Nanobody mutants against a tick salivary lipocalin

A phenylalanine on a helix, with a valine and a leucine nearby, marks a hydrophobic patch on the target, a putative group VI salivary lipocalin from Rhipicephalus. All structures and outcomes here come from computation, not measurement.

Target sequence: MHFAIIFFPLFISSQFLQLEGEKSAVAVDSKDTTTADTASETPELPAWANESRLGRYQHAEWVVKDTSTFYLVRATFPARDQLWGNGSTCISRKYSEVNGTYVANFSYLDEGIDKETANLSTSLTSTYNYSIQNAIQYMLPDCALVNDTVIFTSNGTCTLMSVLSEGNTMGCELWISEDRLTNGTVPKCCYFVFDLLCESRVSYEMYNKSQCSETEATVVKSSDISFAAE

Starting nanobody: DVQLVESGGGLVQPGGSLRLSCAASESMSPDDWWAWYRQGPGEQRELVAVIKGEVFLWYADSVKGRFTISRDNAKNMVYLLMSNLRPEDTAVYYCNRVGDDPWGQGTQVTVSS

Co-folded model of the target and the binder:
């Protein structure tokens, strides 16, 4: 609580008002750079898309090789197409390696019911003309490929991702390790980096310790729910 | 906790320059995040400039191109070089290591003709 106050008026805690609406995010390399002839000037890259300054914190390999559970704590939009819907909470992620190939699995609560994705085919790639592999590519259930770019990762504690969501709008996701969340020692810089680098006036709190740390056995056939891959 | 002393403020004419200093009470880690903030009369404290390590620099749009943040780890100092000052830069300026609760007293910068 007090950590959020340091940057802004007392209610910097973003649970405060502006939970909706999109703010103009810094445009990243996306196909929407076809903004008319009006300016013809190239949009600026996000401040974090700077390999010489930040590349040492942006290796996607470090993220996928950490097999511990991470929770989505804060994001700039409430859902990820084909992964979790609006209103989902306690969203967690695990990576593993199967036969030399990475896989990702996401779990979440939907109205109190445990659900999870199938294992998603996962690989490493480069975005923004990086020389290192700074992004994680997922194959979604409909076989579409999406790239989640590492903005900043901190030694198994937190990872800030750039993602495309609803309407191809660039957004951010802050993931924090389960261990740090359950023992209550999240480094203050994790939230600072989100606020600094994502430059969004809208954010959603996706983790609630009382809800996400409670264990309930719910019998649901989750395979019916999420993946209409024909 | 890091104790902080800001200095270097003063009265200056528009277009002038000042260099603010921030003395930290303990050794600065190369990987710490340091920032300058300012608070004008009746206004909220706003982020002005950020430095992490020796290579990451960030500036608010209102000061970009005019202000330069820097650090000297051997002297445990963080600096803000302010150039081409404008009346709207009038504020109390604070430095802080991100995450530390205690703020210093700040240093007053007044830009008036």
């Amino acid at each position: 609580m007090h950590f959020a106050i340091i940057f802004f008026p007392l209610f910097i805690s973003s649970q405060f008002l502006q939970l909706e609406g999109e703010k103009s995010a810094v445009a990243v390399d996306s196909k929407d750079t076809t903004t008319a002839d009006t300016a013809s000037e190239t949009p600026e890259l996000p401040a974090w898309a700077n390999e010489s300054r930040l590349g040492r914190y942006q290796h996607a390999e470090w993220v996928v090789k950490d097999t511990s559970t991470f929770y989505l704590v804060r994001a700039t939009f409430p859902a990820r197409d084909q992964l979790w819907g609006n209103g989902s909470t306690c969203i967690s992620r695990k990576y593993s390696e199967v036969n030399g190939t990475y896989v990702a699995n996401f779990s979440y609560l939907d109205e109190g019911i445990d659900k999870e994705t199938a294992n998603l085919s996962t690989s490493l790639t480069s975005t923004y003309n990086y020389s290192i592999q700074n992004a994680i590519q997922y194959m979604l259930p409909d076989c579409a490929l999406v790239n989640d770019t590492v903005i900043f990762t901190s030694n198994g504690t937190c990872t800030l991702m750039s993602v495309l969501s609803e309407g191809n709008t660039m957004g951010c996701e802050l993931w924090i390790s389960e261990d740090r969340l359950t023992n209550g020692t999240v480094p203050k810089c994790c939230y600072f980096v989100f606020d600094l680098l994502c430059e969004s006036r809208v954010s959603y709190e996706m983790y609630n310790k009382s809800q996400c740390s409670e264990t309930e056995a719910t019998v649901v056939k989750s395979s019916d729910i999420s993946f209409a891959a024909e | 906790d890091v104790q902080l002393v800001e200095s270097g403020g003063g009265l200056v004419q528009p277009g002038g320059s000042l260099r603010l200093s921030c003395a930290a009470s303990e050794s600065m880690s190369p990987d710490d995040w340091w920032a300058w903030y300012r608070q004008g009369p009746g206004e909220q404290r706003e982020l002005v400039a950020v430095i992490k390590g020796e290579v990451f620099l960030w500036y608010a749009d209102s000061v970009k191109g005019r202000f330069t943040i820097s650090r000297d780890n051997a002297k445990n100092m963080v600096y803000l070089l302010m150039s081409n000052l404008r009346p709207e830069d009038t504020a109390v300026y604070y430095c802080n290591r991100v995450g530390d609760d205690p703020w210093g007293q700040g240093t007053q910068v007044t830009v008036s003709s």

Numbering is sequential along each chain, not by an antibody scheme, and residues are the binder's unless assigned to the target. At the start, W33, V50, F56, W58 and V98 cover the patch around target F192 and L196, while D31 forms a salt bridge with target R56.

Is G99S predicted to be favourable or unfavourable for binding?

Result: Favourable, and this mutant becomes the current lead. Like the glycine, this CDR3 serine only grazes target K188, but the pose shifts and K52 gains a hydrogen bond to target Y57. Serine may help indirectly by restraining the loop.

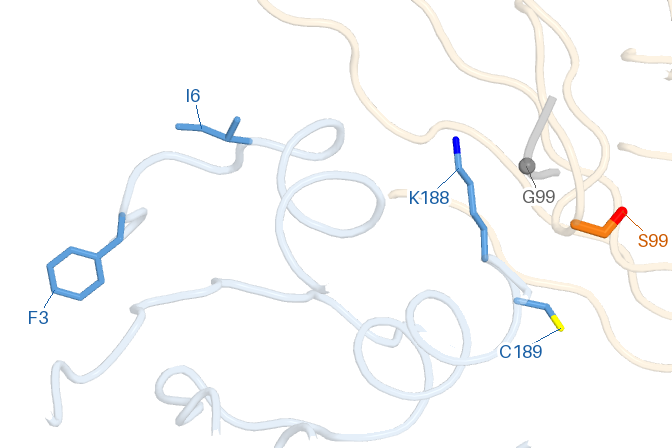
G99S, with the old residue gray, the new one orange, and target F3, I6, K188 and C189 blue. Each close-up shows one of several predicted models, with close polar atoms joined by dashes; a bond that most other predictions lack is treated as absent in the text.

Does D31S+V55E lose or gain predicted affinity relative to the current lead?

Result: It loses a great deal, and no reliable pose emerges. In CDR1, D31 had paired with target R56 and hydrogen-bonded to target Y57, while V55 in CDR2 rested on target R53. Losing the salt bridge is a plausible cause, though the two mutations cannot be separated.

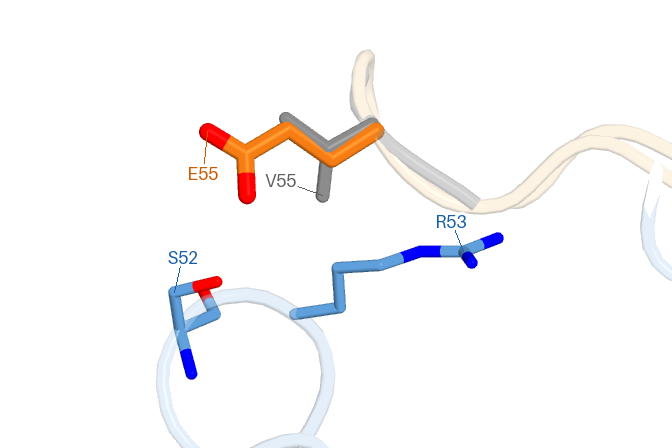
V55E near target S52 and R53, with the mutant laid onto the earlier pose.

I need a binder at least as good as the current lead. Is D31M+V98M expected to clear that bar?

Result: No, it falls short and binds in a different modelled pose. M31 lies against target R56 and Y57 without aspartate's polar bonds. In CDR3, M98 keeps valine's packing on target C189 and F192 and adds backbone hydrogen bonds to target K188 and C189, apparently too little compensation.

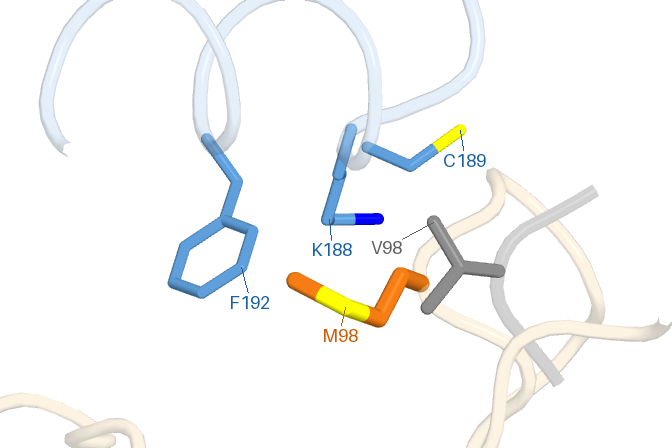
V98M near target K188, C189 and F192, with the old binder laid onto the new pose.

How does Y59S+D101Y rank against the current lead in predicted binding?

Result: Far below it, with no dependable placement. Y59 in CDR2 had no lasting target contact, whereas D101 in CDR3 formed a salt bridge with target K188. The lost charge may matter, or Y59 may support the nanobody's own structure.

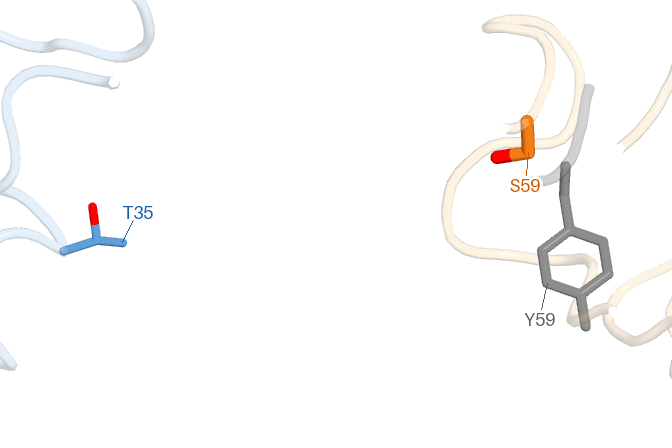
Y59S, shown with target T35.

Does L57P tend to improve or spoil modelled binding?

Result: It spoils it badly, leaving the pose uncertain. L57 only brushed target R53, so contacts explain little. Proline may distort the CDR2 backbone between F56 and W58.

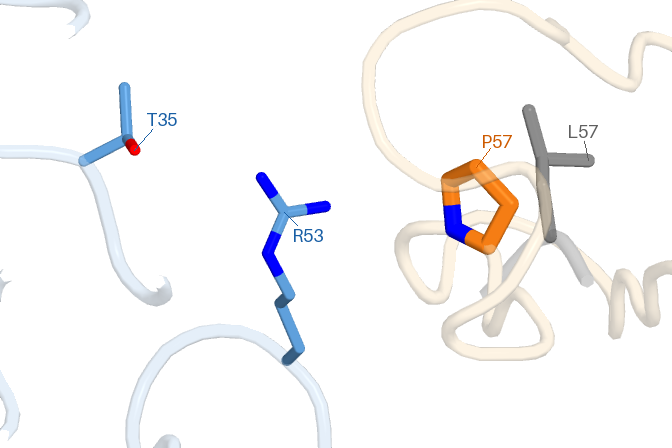
L57P, shown with target T35 and R53.

Is P30D+V55G favourable or unfavourable for predicted binding?

Result: Favourable, and both mutations join G99S in the current lead. In CDR1, D30 lightly touches target R56 and Y57, where proline had no steady contact. G55 trades valine's packing on target R53 for a backbone hydrogen bond to it. As the pose shifts, W33 reaches target F152 and K52 loses its hydrogen bond to target Y57. Either an acid near arginine or a more flexible CDR2 could account for the gain.

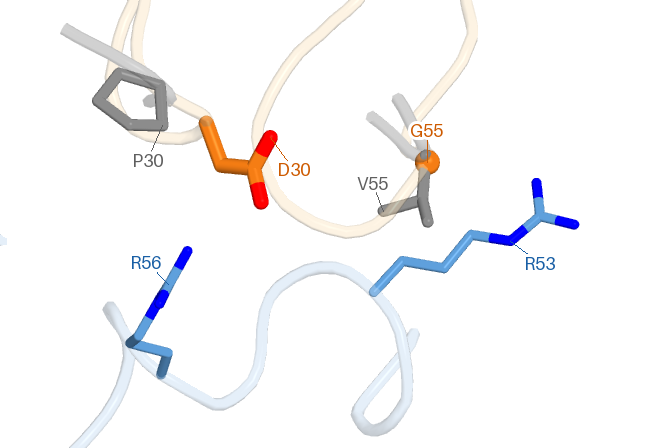
P30D+V55G, shown with target R53 and R56.

Is D31K+S99D expected to lose or gain affinity?

Result: It loses heavily in the prediction. K31 gives up aspartate's bonds to target R56 and Y57, and the arginine may repel it. In the shifted pose, D99 hydrogen-bonds to the backbone of target C189 and D101 gains a salt bridge with target K188, but these do not rescue the mutant.

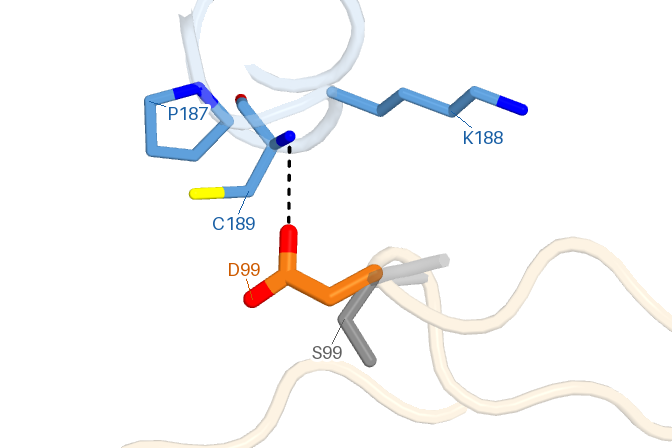
S99D near target P187, K188 and C189, with the old binder laid onto the new pose.

Does W33F+V98L at least match the current lead in computed binding?

Result: No, it falls far short and cannot be placed reliably. W33 in CDR1 spanned target F152, F192, V193 and L196, while V98 packed against target C189 and F192 and made a backbone hydrogen bond to the former. Both replacements remain hydrophobic, suggesting that size and shape matter at one or both positions.

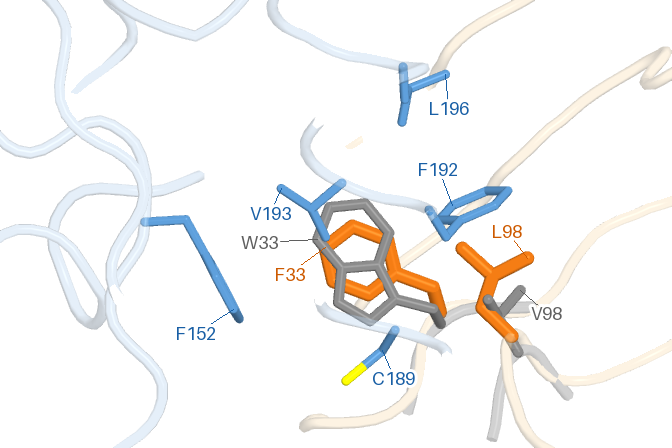
W33F+V98L laid onto the earlier pose, with target F152, C189, F192, V193 and L196.

Where does D31Q+K52G rank against the current lead in predicted binding?

Result: Above it, and both mutations are carried forward. Q31 hydrogen-bonds to and packs against target R56, replacing the salt bridge and the bond to target Y57. In CDR2, G52 gives up lysine's packing on that tyrosine. The pose shifts: W33 leaves target F152 for target L54, and E54 gains packing and a backbone hydrogen bond with target R53. Removing the lysine may make room for this arrangement, but neither mutation is tested alone.

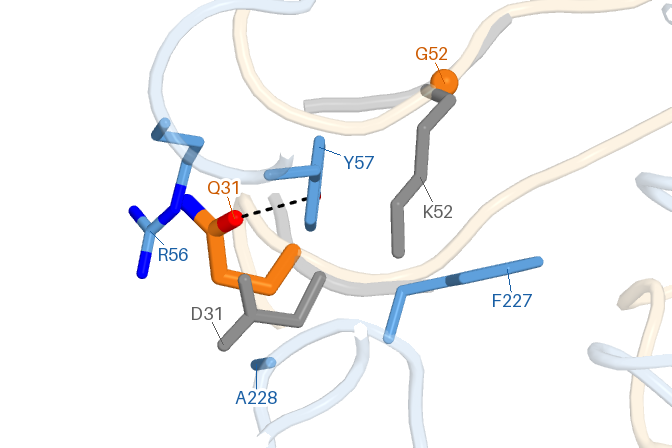
D31Q+K52G near target R56, Y57, F227 and A228, with the old binder laid onto the new pose.

Is G53E+W58S predicted to improve or spoil binding?

Result: It spoils it severely. In CDR2, E53 packs against target Y57 and makes a backbone hydrogen bond to it, where glycine made only glancing contact. S58 still meets target L196, but offers far less surface than tryptophan. The shifted pose adds some hydrophobic contacts yet loses Q31's packing on target R56, W33's on target L54, and E54's backbone bond to target R53. Those losses may outweigh the gains.

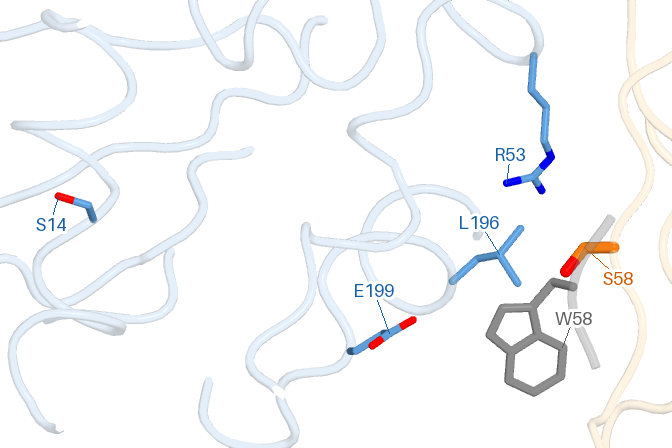
W58S, shown with target S14, R53, L196 and E199.

Is F56R favourable or unfavourable for modelled binding?

Result: Strongly unfavourable, with no trustworthy pose. The binder's F56, in CDR2, lay against target R53, L54 and L197. Arginine probably suits neither the two leucines nor the neighbouring positive charge.

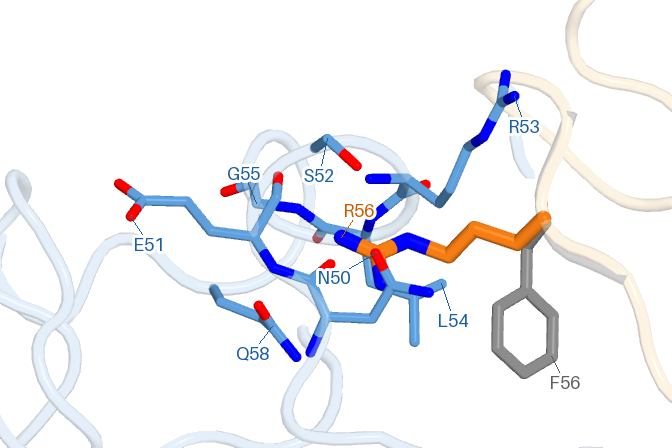
F56R laid onto the earlier pose, with target residues including N50, R53 and L54.

Does W33K+E54W lose or gain predicted affinity?

Result: It loses a great deal, and its placement is uncertain. W33 had packed against target L54 and Y57, while E54 in CDR2 had a backbone hydrogen bond to target R53 and a salt bridge with target R56. Putting a charge into a hydrophobic contact and removing an acid beside two arginines could each be costly.

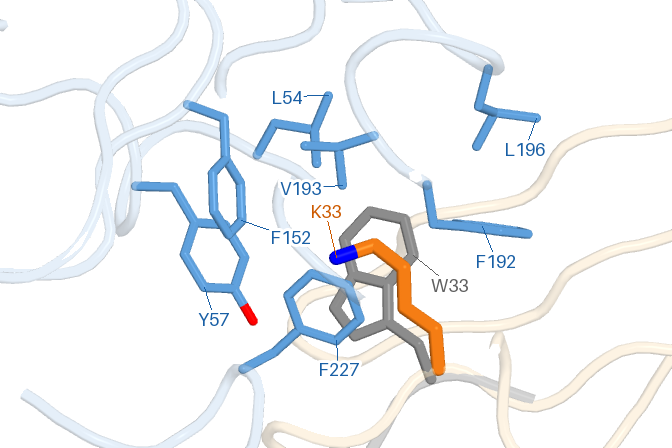
W33K laid onto the earlier pose, with target residues including L54, Y57, F152 and F192.

Is W33F+D101N expected to bind at least as well as the current lead?

Result: No, it falls short. Neither residue at 101 holds a steady contact, while F33 leaves target L54 and Y57 for target F152, C189 and V193. CDR2 gains contacts with target R56 and Y57, but E54 loses its hold on target R53 and Q31 its packing on target R56. The smaller ring is the likelier cause, though it is not isolated.

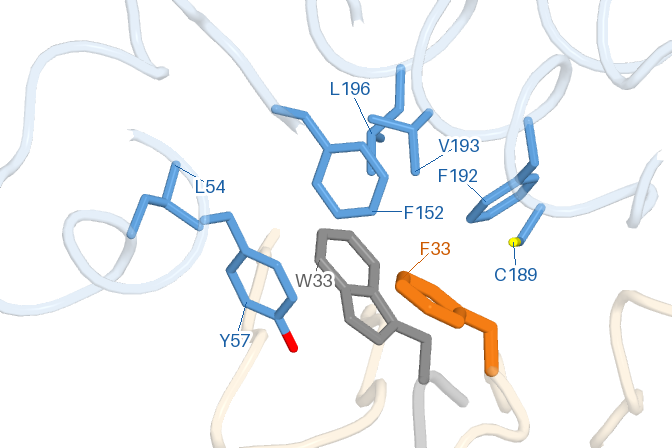
W33F, with target residues including L54, Y57, F152, C189 and V193.

How should W58D be ranked against the current lead in computed binding?

Result: Far below it. D58 still touches target L196 and forms a salt bridge with target R53, but in a different pose. A new charge pair appears to be a poor substitute for tryptophan's broad nonpolar face.

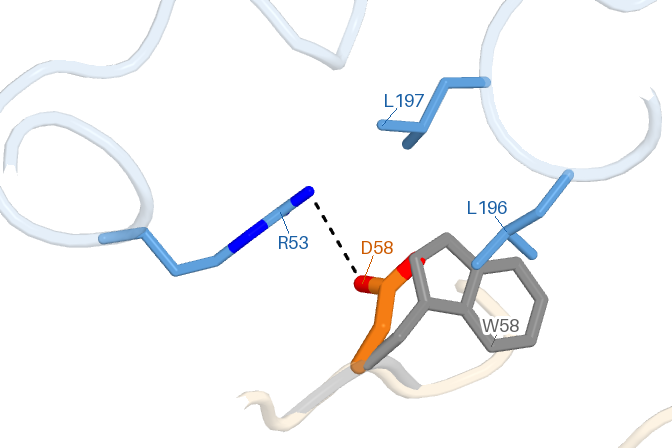
W58D near target R53, L196 and L197, with the old binder laid onto the new pose.

Does F56Q tend to improve or spoil predicted binding?

Result: It spoils it badly, and no convincing pose remains. Glutamine removes the ring that met target R53, L54 and L197. Since a neutral replacement fails as arginine does, lost hydrophobic packing is a better explanation than charge alone.

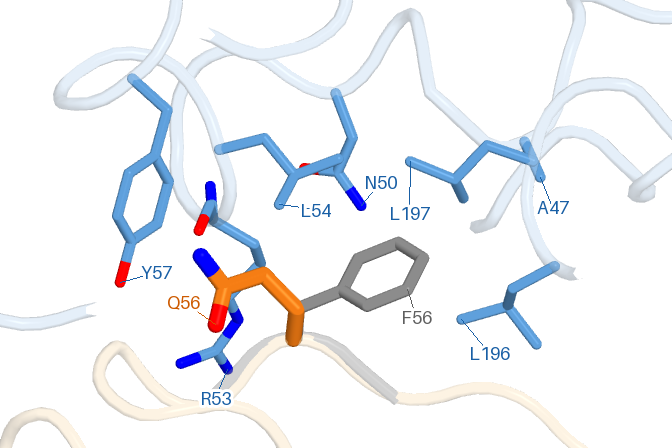
F56Q laid onto the earlier pose, with target residues including R53, L54, L196 and L197.

Is Q31D+G55Y predicted to be favourable or unfavourable for binding?

Result: Strongly unfavourable. D31 loses glutamine's contact with target R56 without recovering the earlier salt bridge, and Y55, like glycine, only skims target R53. W33 moves from target L54 to target F152 and C189, V50 leaves target L196, and E54 loses its backbone bond to target R53. Tyrosine may disfavour a loop shape that glycine allows, though either mutation could be responsible.

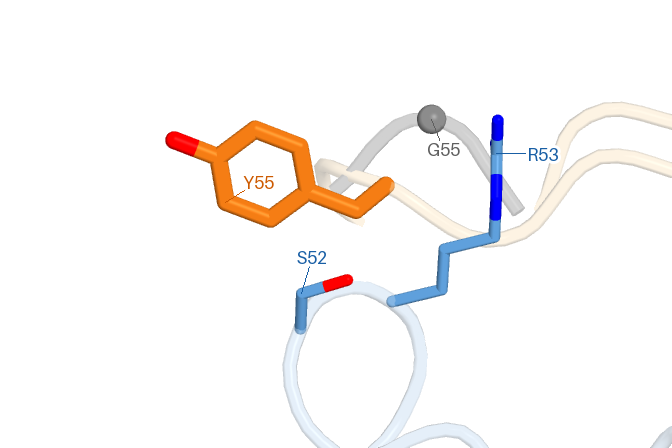
G55Y, shown with target S52 and R53.

The best design overall is P30D+D31Q+K52G+V55G+G99S. It ranks far above the start in predicted binding, and its interface is modelled with moderate confidence.

Final sequence: DVQLVESGGGLVQPGGSLRLSCAASESMSDQDWWAWYRQGPGEQRELVAVIGGEGFLWYADSVKGRFTISRDNAKNMVYLLMSNLRPEDTAVYYCNRVSDDPWGQGTQVTVSS

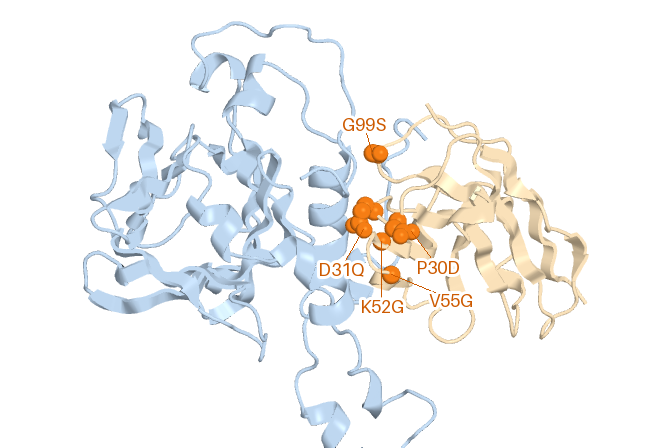
The whole final complex, with the target pale blue, the binder pale orange and side chains that differ from the start as orange spheres.

What does this target want from a binder? The predictions favour large aromatic side chains on its helical surface: W33 against target L54 and Y57, F56 against target R53, L54 and L197, and W58 against target L196. The evidence is clearest for F56 and W58, each mutated alone. The aliphatic L47, V50 and V98 cover target F192.

Beside that patch, they favour polar partners for the arginines, with Q31 hydrogen-bonding to target R56 and the acidic E54 engaging target R53 and R56. Serine is preferred to glycine at 99, while D30, Q31, G52 and G55 are supported only as members of pairs. The predictions argue against polar or charged replacements for the aromatics and against proline at 57, and, less certainly, against a smaller ring at 33, lysine at 31 or bulk at 55.